Researcher: The target is a MarR family transcriptional regulator from Nocardia, possibly just one domain of it. The site spans helices and an adjoining stretch of strand and loop, and our design is a 92-residue minibinder.

Target: MAFTESEAKVLGALSNLDPTEALAVRQLCRATRLPETSIHRALLRLSRTGLAMGTLQGPARWRCTNRGRLAITRPVYREYAGTRP

Starting binder: SKKARKLILLIAELAKKGGAKILLELLDDYENAPPEDKAKWSMFIIDKADEMLEDNGVKISVSEKLKNFSPEEVDEFFSALKKEIEELEAQQ

Folding the sequences together gives this model.
């Protein structure tokens, strides 16, 4: 399944975090330079496919799942993997 | 409920300071979302509202106030919130 550019940027930013870290939507906007609406839509699609997940308590903070880390390592997404937030 | 009404008015009033456009877009996405996506859009709306409250020094948690709402009650809350924001925006 191919990602949109917004999805790849969001997943890439999350995949570069320390495993204990998670980002709020506002932080994702800063890290990716994407509009907030693009972040919401990307997170929905990444969450639906099990590549990202939000925390259950407080303001949601988002992290990459193991499936998401694997997905972003495909060669076509090389420019997004390893990019710091 | 009467408590929920006060919270709706507060969020709508704060939206005048910023965030109205984003909140209305989220509410539209929620309204038009298929049932399987509504929980995620709901979460985005609640998070945005809580962010707005926190940014304005208000110590109220929308997520806490809505935690025991049924899906129908959440729908009513969001519908009323959208209507209130739209009314305030139309007076500009």
């Amino acid at each position: 399944m191919a990602f949109t550019e917004s999805e790849a940027k969001v997943l890439g930013a999350l995949s570069n975090l320390d495993p204990t870290e998670a980002l709020a939507v506002r932080q994702l906007c800063r890290a990716t330079r994407l509009p907030e609406t693009s972040i919401h839509r990307a997170l929905l699609r990444l969450s639906r496919t099990g590549l990202a997940m939000g925390t259950l308590q407080g303001p949601a903070r988002w992290r990459c799942t193991n499936r998401g880390r694997l997905a972003i390592t495909r060669p076509v997404y090389r420019e997004y993997a390893g990019t710091r937030p | 409920s009467k408590k929920a009404r006060k919270l709706i008015l507060l969020i709508a009033e704060l939206a005048k300071k910023g965030g109205a456009k984003i909140l209305l877009e989220l509410l539209d996405d929620y309204e038009n979302a298929p049932p399987e996506d509504k929980a995620k859009w709901s979460m985005f709306i609640i998070d945005k509202a809580d962010e707005m409250l926190e940014d304005n020094g208000v110590k109220i948690s929308v997520s806490e106030k809505l935690k025991n709402f049924s899906p129908e009650e959440v729908d009513e809350f969001f519908s009323a919130l959208k209507k209130e924001i739209e009314e305030l925006e139309a007076q500009q």

How do they meet?

Modeller: Mainly through the binder's third helix, helped by its second. They cover a largely hydrophobic target patch around Leu43, Leu44 and Trp62, and pair with charged target residues including Arg26, Glu36 and Arg48. All structures and outcomes here come from computation, not from measured affinities. Each candidate carries binder mutations and is compared with the template, the best design so far.

Researcher: What does Glu51→Asp, in the third helix, do?

Modeller: It is predicted to diminish binding. Glu51 forms a salt bridge with the target's Arg26, though it also lies near the like-charged Glu36. The shorter aspartate may reach the arginine less easily, but no reliable pose emerges to show this.

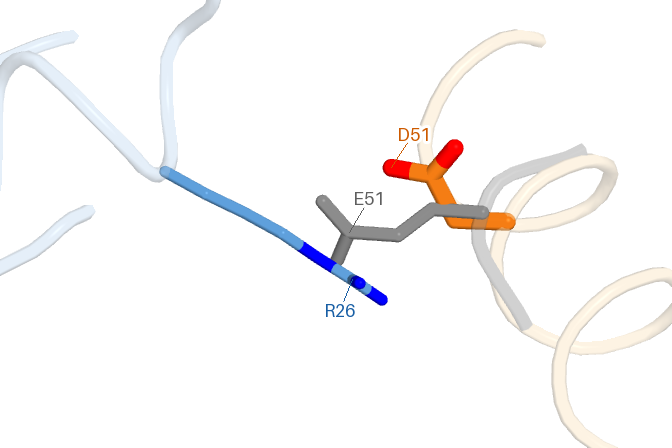
Glu51→Asp beside the target's Arg26, with the old side chain gray, the new one orange and target residues blue. Only one of the repeated predictions is pictured each time, with dashes for its possible hydrogen bonds; the text follows the consensus of the predictions, so the two can differ.

Researcher: And Glu51→Asp with Ile22→Val and Leu26→Phe in the second helix?

Modeller: That comes out behind in the prediction. Ile22 rests on the target's Glu36 and Leu26 on its His40. Shrinking one and enlarging the other could spoil the fit, but the placement is uncertain, and Glu51→Asp alone might account for the loss.

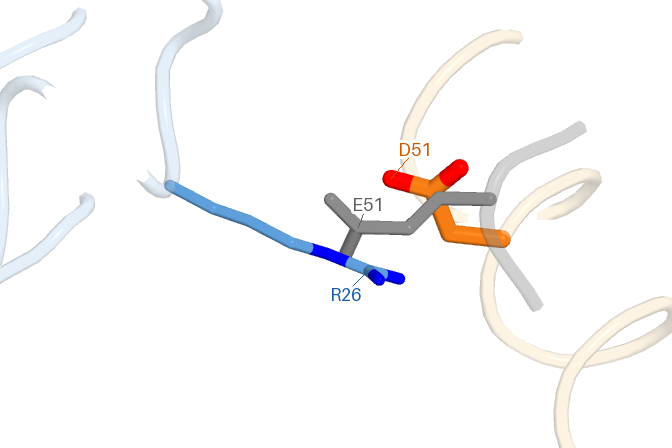
Glu51→Asp near the target's Arg26.

Researcher: What about Lys40→Ile and Glu51→Asp, plus Ser63→Tyr in the fourth helix?

Modeller: The modelled interaction gets much stronger, and this becomes the template. Ser63 has no steady contact, whereas tyrosine lies against the target's Gln57 and Gly58 and hydrogen-bonds to the backbone of Leu56 and Gly58. Ile40 gives up lysine's contacts with the target's Ser47 and Trp62 but keeps Leu44, a natural hydrophobic partner. Asp51 retains the Arg26 salt bridge. Since aspartate alone is unfavorable in the starting design, the other two mutations probably supply the gain, in unknown shares.

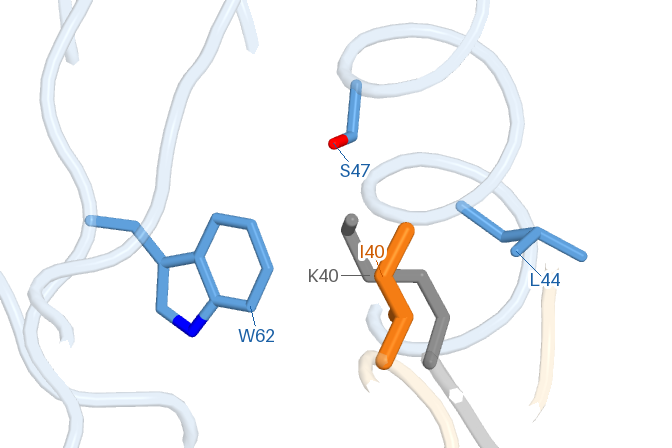
Lys40→Ile with the target's Leu44, Ser47 and Trp62.

Researcher: How do Met43→Thr, Asp51→Ala and Tyr63→Asp fare?

Modeller: They are predicted to destabilize the complex greatly, leaving no dependable pose. The template's Met43, in the third helix, touches the target's Gly54 and Ala60. Shortening it, removing the charge facing Arg26 and taking the ring off the target's loop could each contribute.

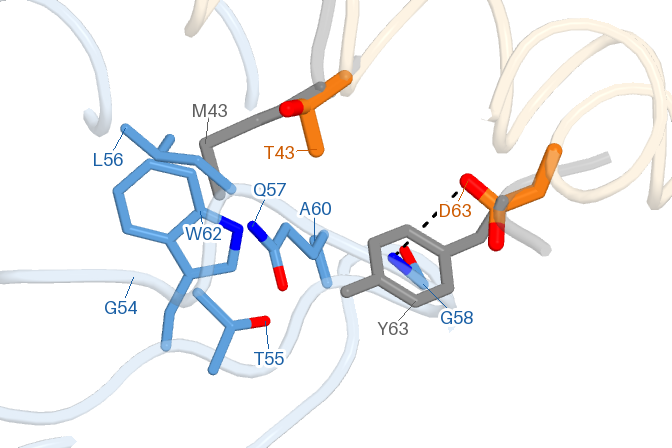
Met43→Thr and Tyr63→Asp along the target's Gly54 to Gly58, Ala60 and Trp62.

Researcher: Suppose the third helix takes Asp37→Ser, Met43→Val and Phe44→Ser.

Modeller: That candidate is expected to be a far weaker binder, and it cannot be placed with confidence. In the template, Asp37 pairs with the target's Arg48, and Phe44 nestles among its Val25, His40, Leu43 and Trp62. The smaller replacements probably sacrifice both charge pairing and hydrophobic packing.

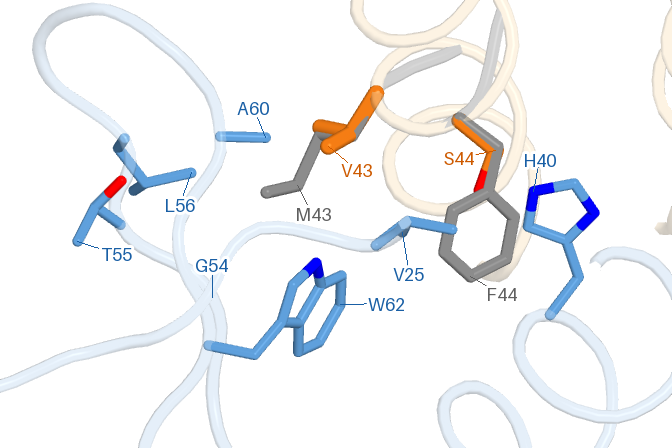
Met43→Val and Phe44→Ser laid onto the template's pose, with target residues including Val25, His40, Ala60 and Trp62.

Researcher: And Trp41→Tyr, Lys48→Arg and Asp51→Gln, along the same helix?

Modeller: Predicted binding is about the same, so the template stays. Tyr41 only grazes the target's Leu44, where tryptophan packs. Arg48 preserves the binder's salt bridge to the target's Glu36, and Gln51 touches its Arg26 without pairing charges. The salt bridge from position 51 seems dispensable here, although the mutations may offset one another.

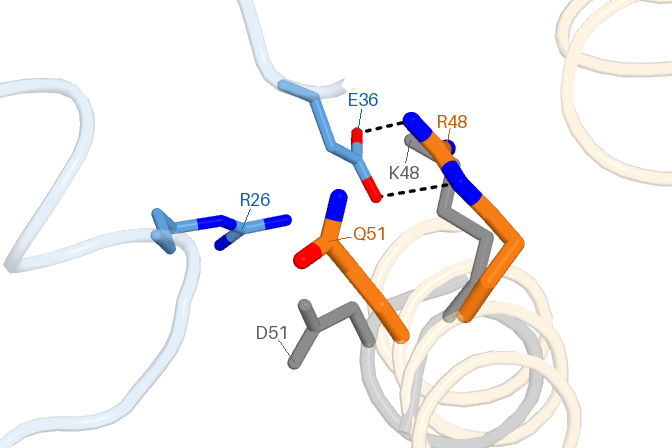
Asp51→Gln and Lys48→Arg with the target's Arg26 and Glu36.

Researcher: What happens with Asp37→Val, Ile40→Glu and Asp51→Glu?

Modeller: The candidate falls far behind in the prediction, with no trustworthy pose. Valine cannot keep Asp37's salt bridge to the target's Arg48, and Glu40 would bring a charge against its hydrophobic Leu44. Either could be costly, as might lengthening the side chain facing Arg26.

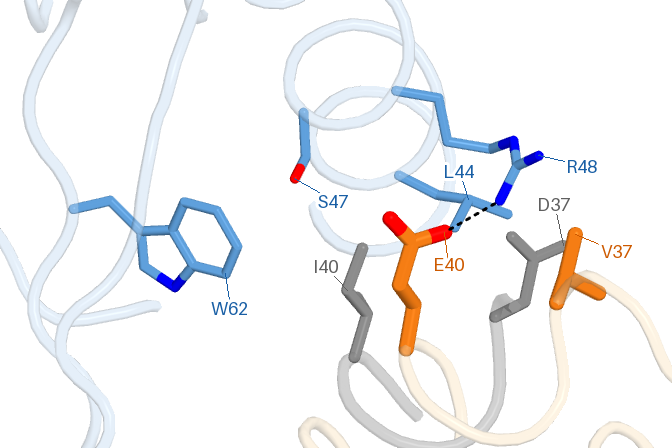
Ile40→Glu and Asp37→Val near the target's Leu44, Ser47, Arg48 and Trp62.

Researcher: What about Asp55→Asn alone, also in the third helix?

Modeller: It is predicted to diminish binding sharply. Aspartate forms a salt bridge with the target's Arg26, while asparagine, similar in shape but neutral, hardly reaches it. The binder's Asp51 also stops packing on that arginine. This suggests the negative charge at 55 anchors that end of the helix.

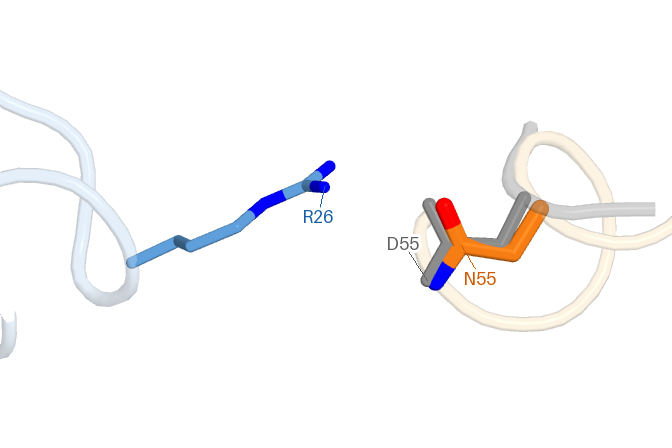
Asp55→Asn beside the target's Arg26.

Researcher: And Ala20→Gly, in the second helix?

Modeller: This is predicted to stabilize the complex, and it joins the template. Neither residue contacts the target steadily. Elsewhere, Ile40 gains the target's Trp62, while Tyr63 loses its hydrogen bond to Leu56. The binder may settle differently, but the contacts offer no clear explanation.

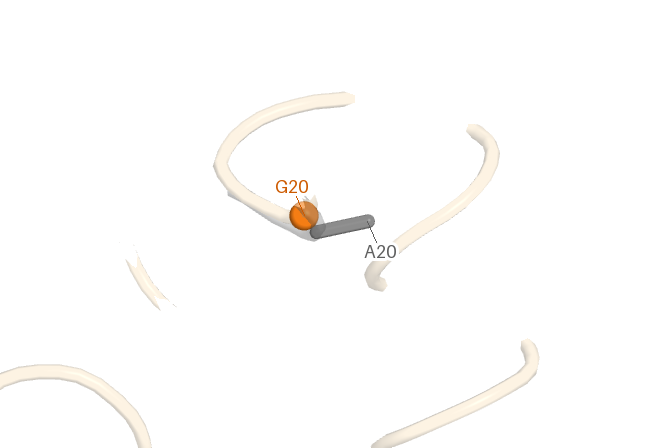
Ala20→Gly, with no target residue close enough to draw.

Researcher: How does Phe44→Met do?

Modeller: The modelled interaction gets much weaker. Methionine still touches the target's His40, Leu43 and Trp62 but misses Val25, and the binder's Ile40 loses Trp62. A broad, rigid ring probably fills this hollow better than a flexible chain, even a hydrophobic one.

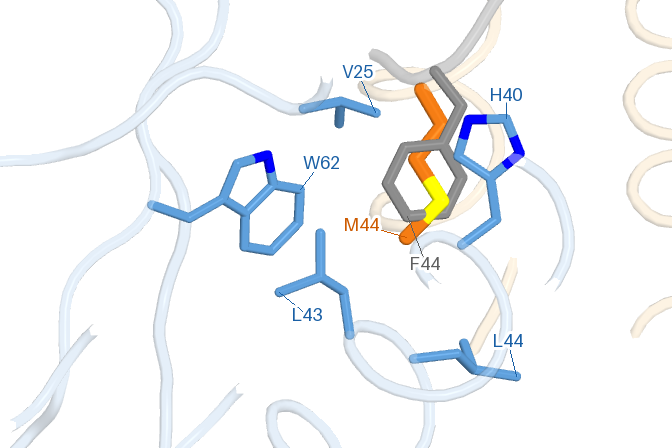
Phe44→Met among the target's Val25, His40, Leu43, Leu44 and Trp62.

Researcher: Consider Asp29→Glu in the second helix, Lys59→Glu in a loop and Val74→Lys in the fifth helix.

Modeller: Together they come out ahead in the prediction and carry forward into the template. None of these positions has a steady target contact before or after, Asp29 having already lost its starting salt bridge to the target's Arg41. Ile40 slips off the target's Trp62. The gain is unexplained by contacts and cannot be assigned to one mutation.

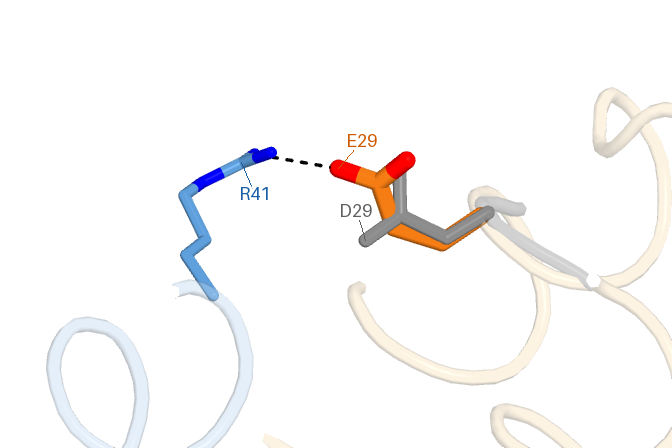
Asp29→Glu near the target's Arg41.

Researcher: What does Met43→Ile do?

Modeller: It is expected to make a weaker binder. Methionine lies across the target's Gly54, Ala60 and Trp62, whereas isoleucine merely brushes the last two. The binder's Phe44 also loses the target's Val25, though Tyr63 regains its hydrogen bond to Leu56. This surface seems to need methionine's unbranched reach.

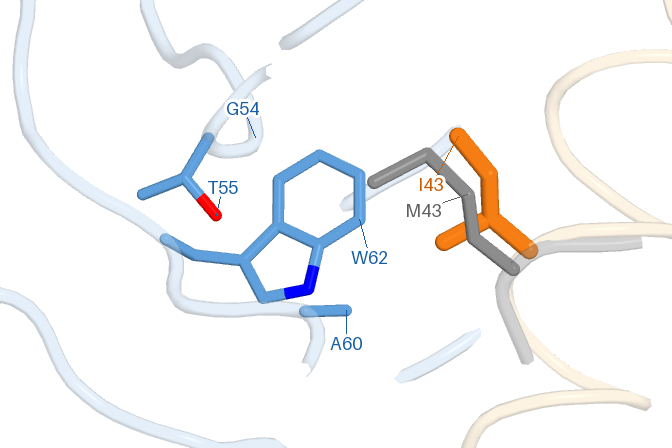
Met43→Ile with the target's Gly54, Thr55, Ala60 and Trp62.

Researcher: And Leu26→Phe by itself?

Modeller: It is predicted to destabilize the complex substantially. Both side chains rest on the target's His40, but other contacts rearrange. Ile22 leaves the target's Glu36, Asp37 comes off Leu44 and Phe44 loses Val25, while new contacts form, including with Leu56. The bulkier ring may push the binder into a poorer fit.

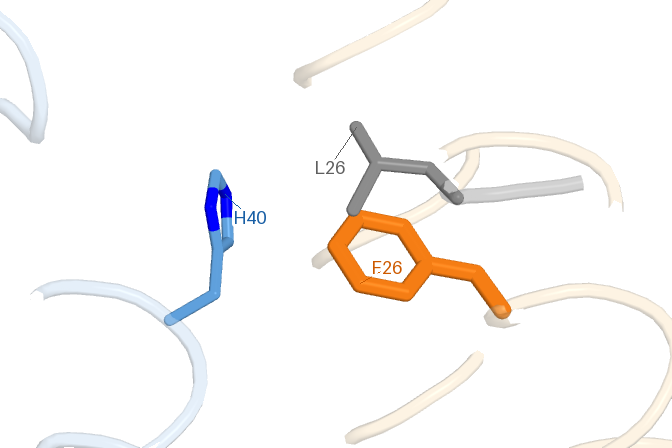
Leu26→Phe beside the target's His40.

Researcher: What about Gly18→Asn in a loop, with Asp51→Tyr and Tyr63→His?

Modeller: The modelled interaction weakens. Position 18 stays clear of the target, and His63 keeps tyrosine's packing and backbone hydrogen bond at the target's Gly58. Tyr51 touches the target's Ala24 and Arg26 but forfeits the salt bridge. That is not necessarily the cause, since the Gln51 candidate also lacks it and holds level.

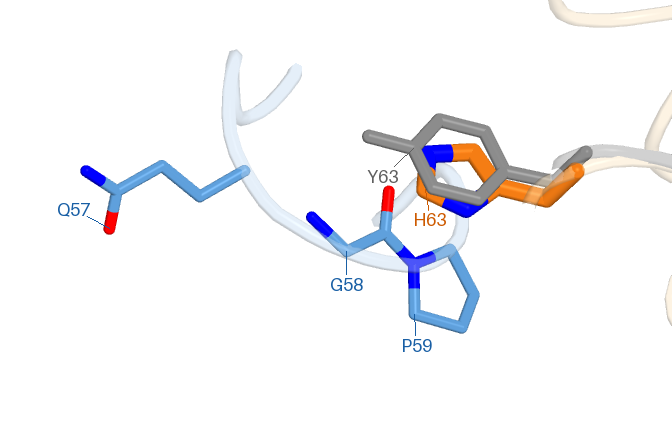
Tyr63→His beside the target's Gln57, Gly58 and Pro59.

Researcher: How does Glu29→Asn compare?

Modeller: It leaves predicted binding essentially unchanged, and the template keeps glutamate. Neither side chain engages the target steadily, so a negative charge here appears optional.

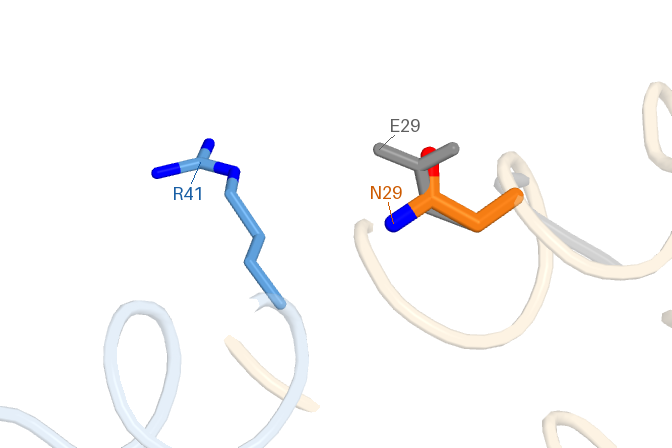
Glu29→Asn near the target's Arg41.

Researcher: And Glu29→Lys, Lys48→Ile and Tyr63→Phe?

Modeller: This candidate is expected to bind far more weakly, and its position is unresolved. Isoleucine cannot replace Lys48's salt bridge to the target's Glu36, and phenylalanine lacks the hydroxyl that presumably bonds to its Gly58. Lys29 might also repel the target's Arg41. These effects cannot be separated.

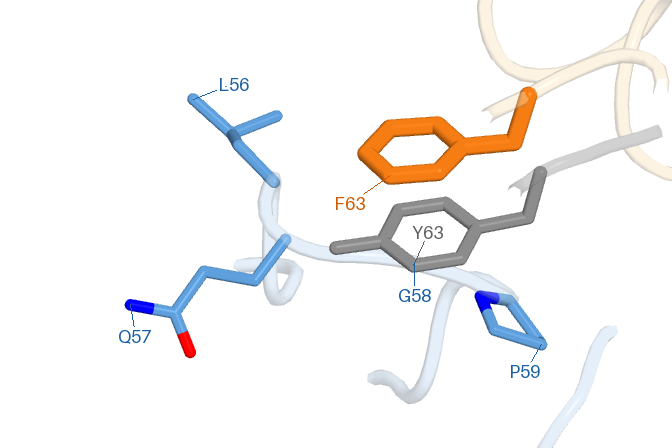
Tyr63→Phe with the target's Leu56, Gln57, Gly58 and Pro59.

Researcher: What does Ile40→Met do?

Modeller: It comes out far behind in the prediction. Methionine keeps the target's Leu44 and extends to Ser47 and Trp62, but the binder's Met43 loses Gly54. Touching more of the target need not help, and the longer chain may displace its neighbor.

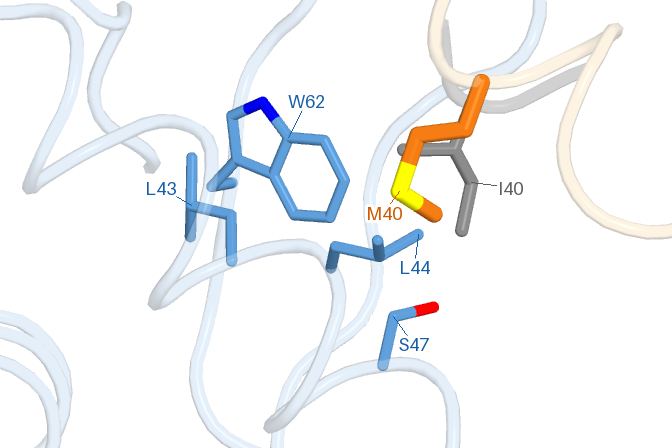
Ile40→Met among the target's Leu43, Leu44, Ser47 and Trp62.

Researcher: And Ile40→Phe with Trp41→Tyr and Met43→Gln?

Modeller: They are predicted to diminish binding greatly. Phe40, like methionine there, reaches the target's Ser47 and Trp62 as well as Leu44. Tyr41 still packs on Leu44, but Asp37 no longer does, and polar Gln43 keeps only the target's Ala60. Crowding at 40 and poorer packing at 43 are both plausible causes.

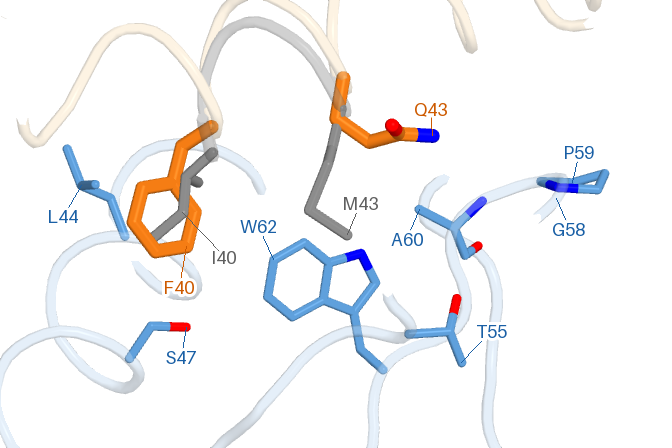
Met43→Gln and Ile40→Phe with target residues including Leu44, Ser47, Ala60 and Trp62.

Researcher: Which design is best overall?

Modeller: The template carrying Ala20→Gly, Asp29→Glu, Lys40→Ile, Glu51→Asp, Lys59→Glu, Ser63→Tyr and Val74→Lys. It is expected to be a much stronger binder than the starting design, and its interface is modelled with confidence.

Final binder: SKKARKLILLIAELAKKGGGKILLELLDEYENAPPEDKAIWSMFIIDKADDMLEDNGVEISVYEKLKNFSPEEKDEFFSALKKEIEELEAQQ

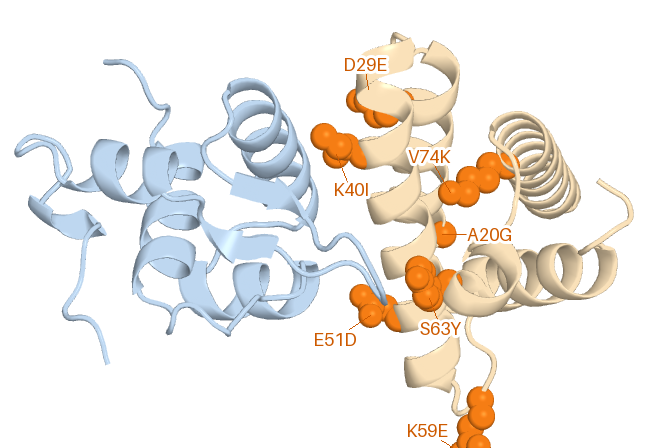
The whole final complex, with the target pale blue, the binder pale orange and side chains that differ from the start as orange spheres.

Researcher: So what does this target want from a binder?

Modeller: The predictions favor a closely fitted hydrophobic center. That means aromatic Phe44 in the hollow by the target's Val25, Leu43 and Trp62, long Met43 across its Gly54 and Ala60, compact Ile40 on its Leu44, and Leu26 on its His40. The binder's Ile22 and Trp41 add packing.

Around that center they favor complementary charges, most clearly Asp55 facing the target's Arg26. Asp37 facing its Arg48, a positive residue at 48 facing its Glu36, and a hydrogen-bonding ring at 63 against its Gly58 also look useful, though that evidence comes from combined mutations. Position 51 seems to tolerate glutamine, and 29 asparagine.

They disfavor neutralizing Asp55, replacing the ring at 44, branching at 43, and putting a bulkier side chain at 26 or a longer one at 40, even when it touches more of the target.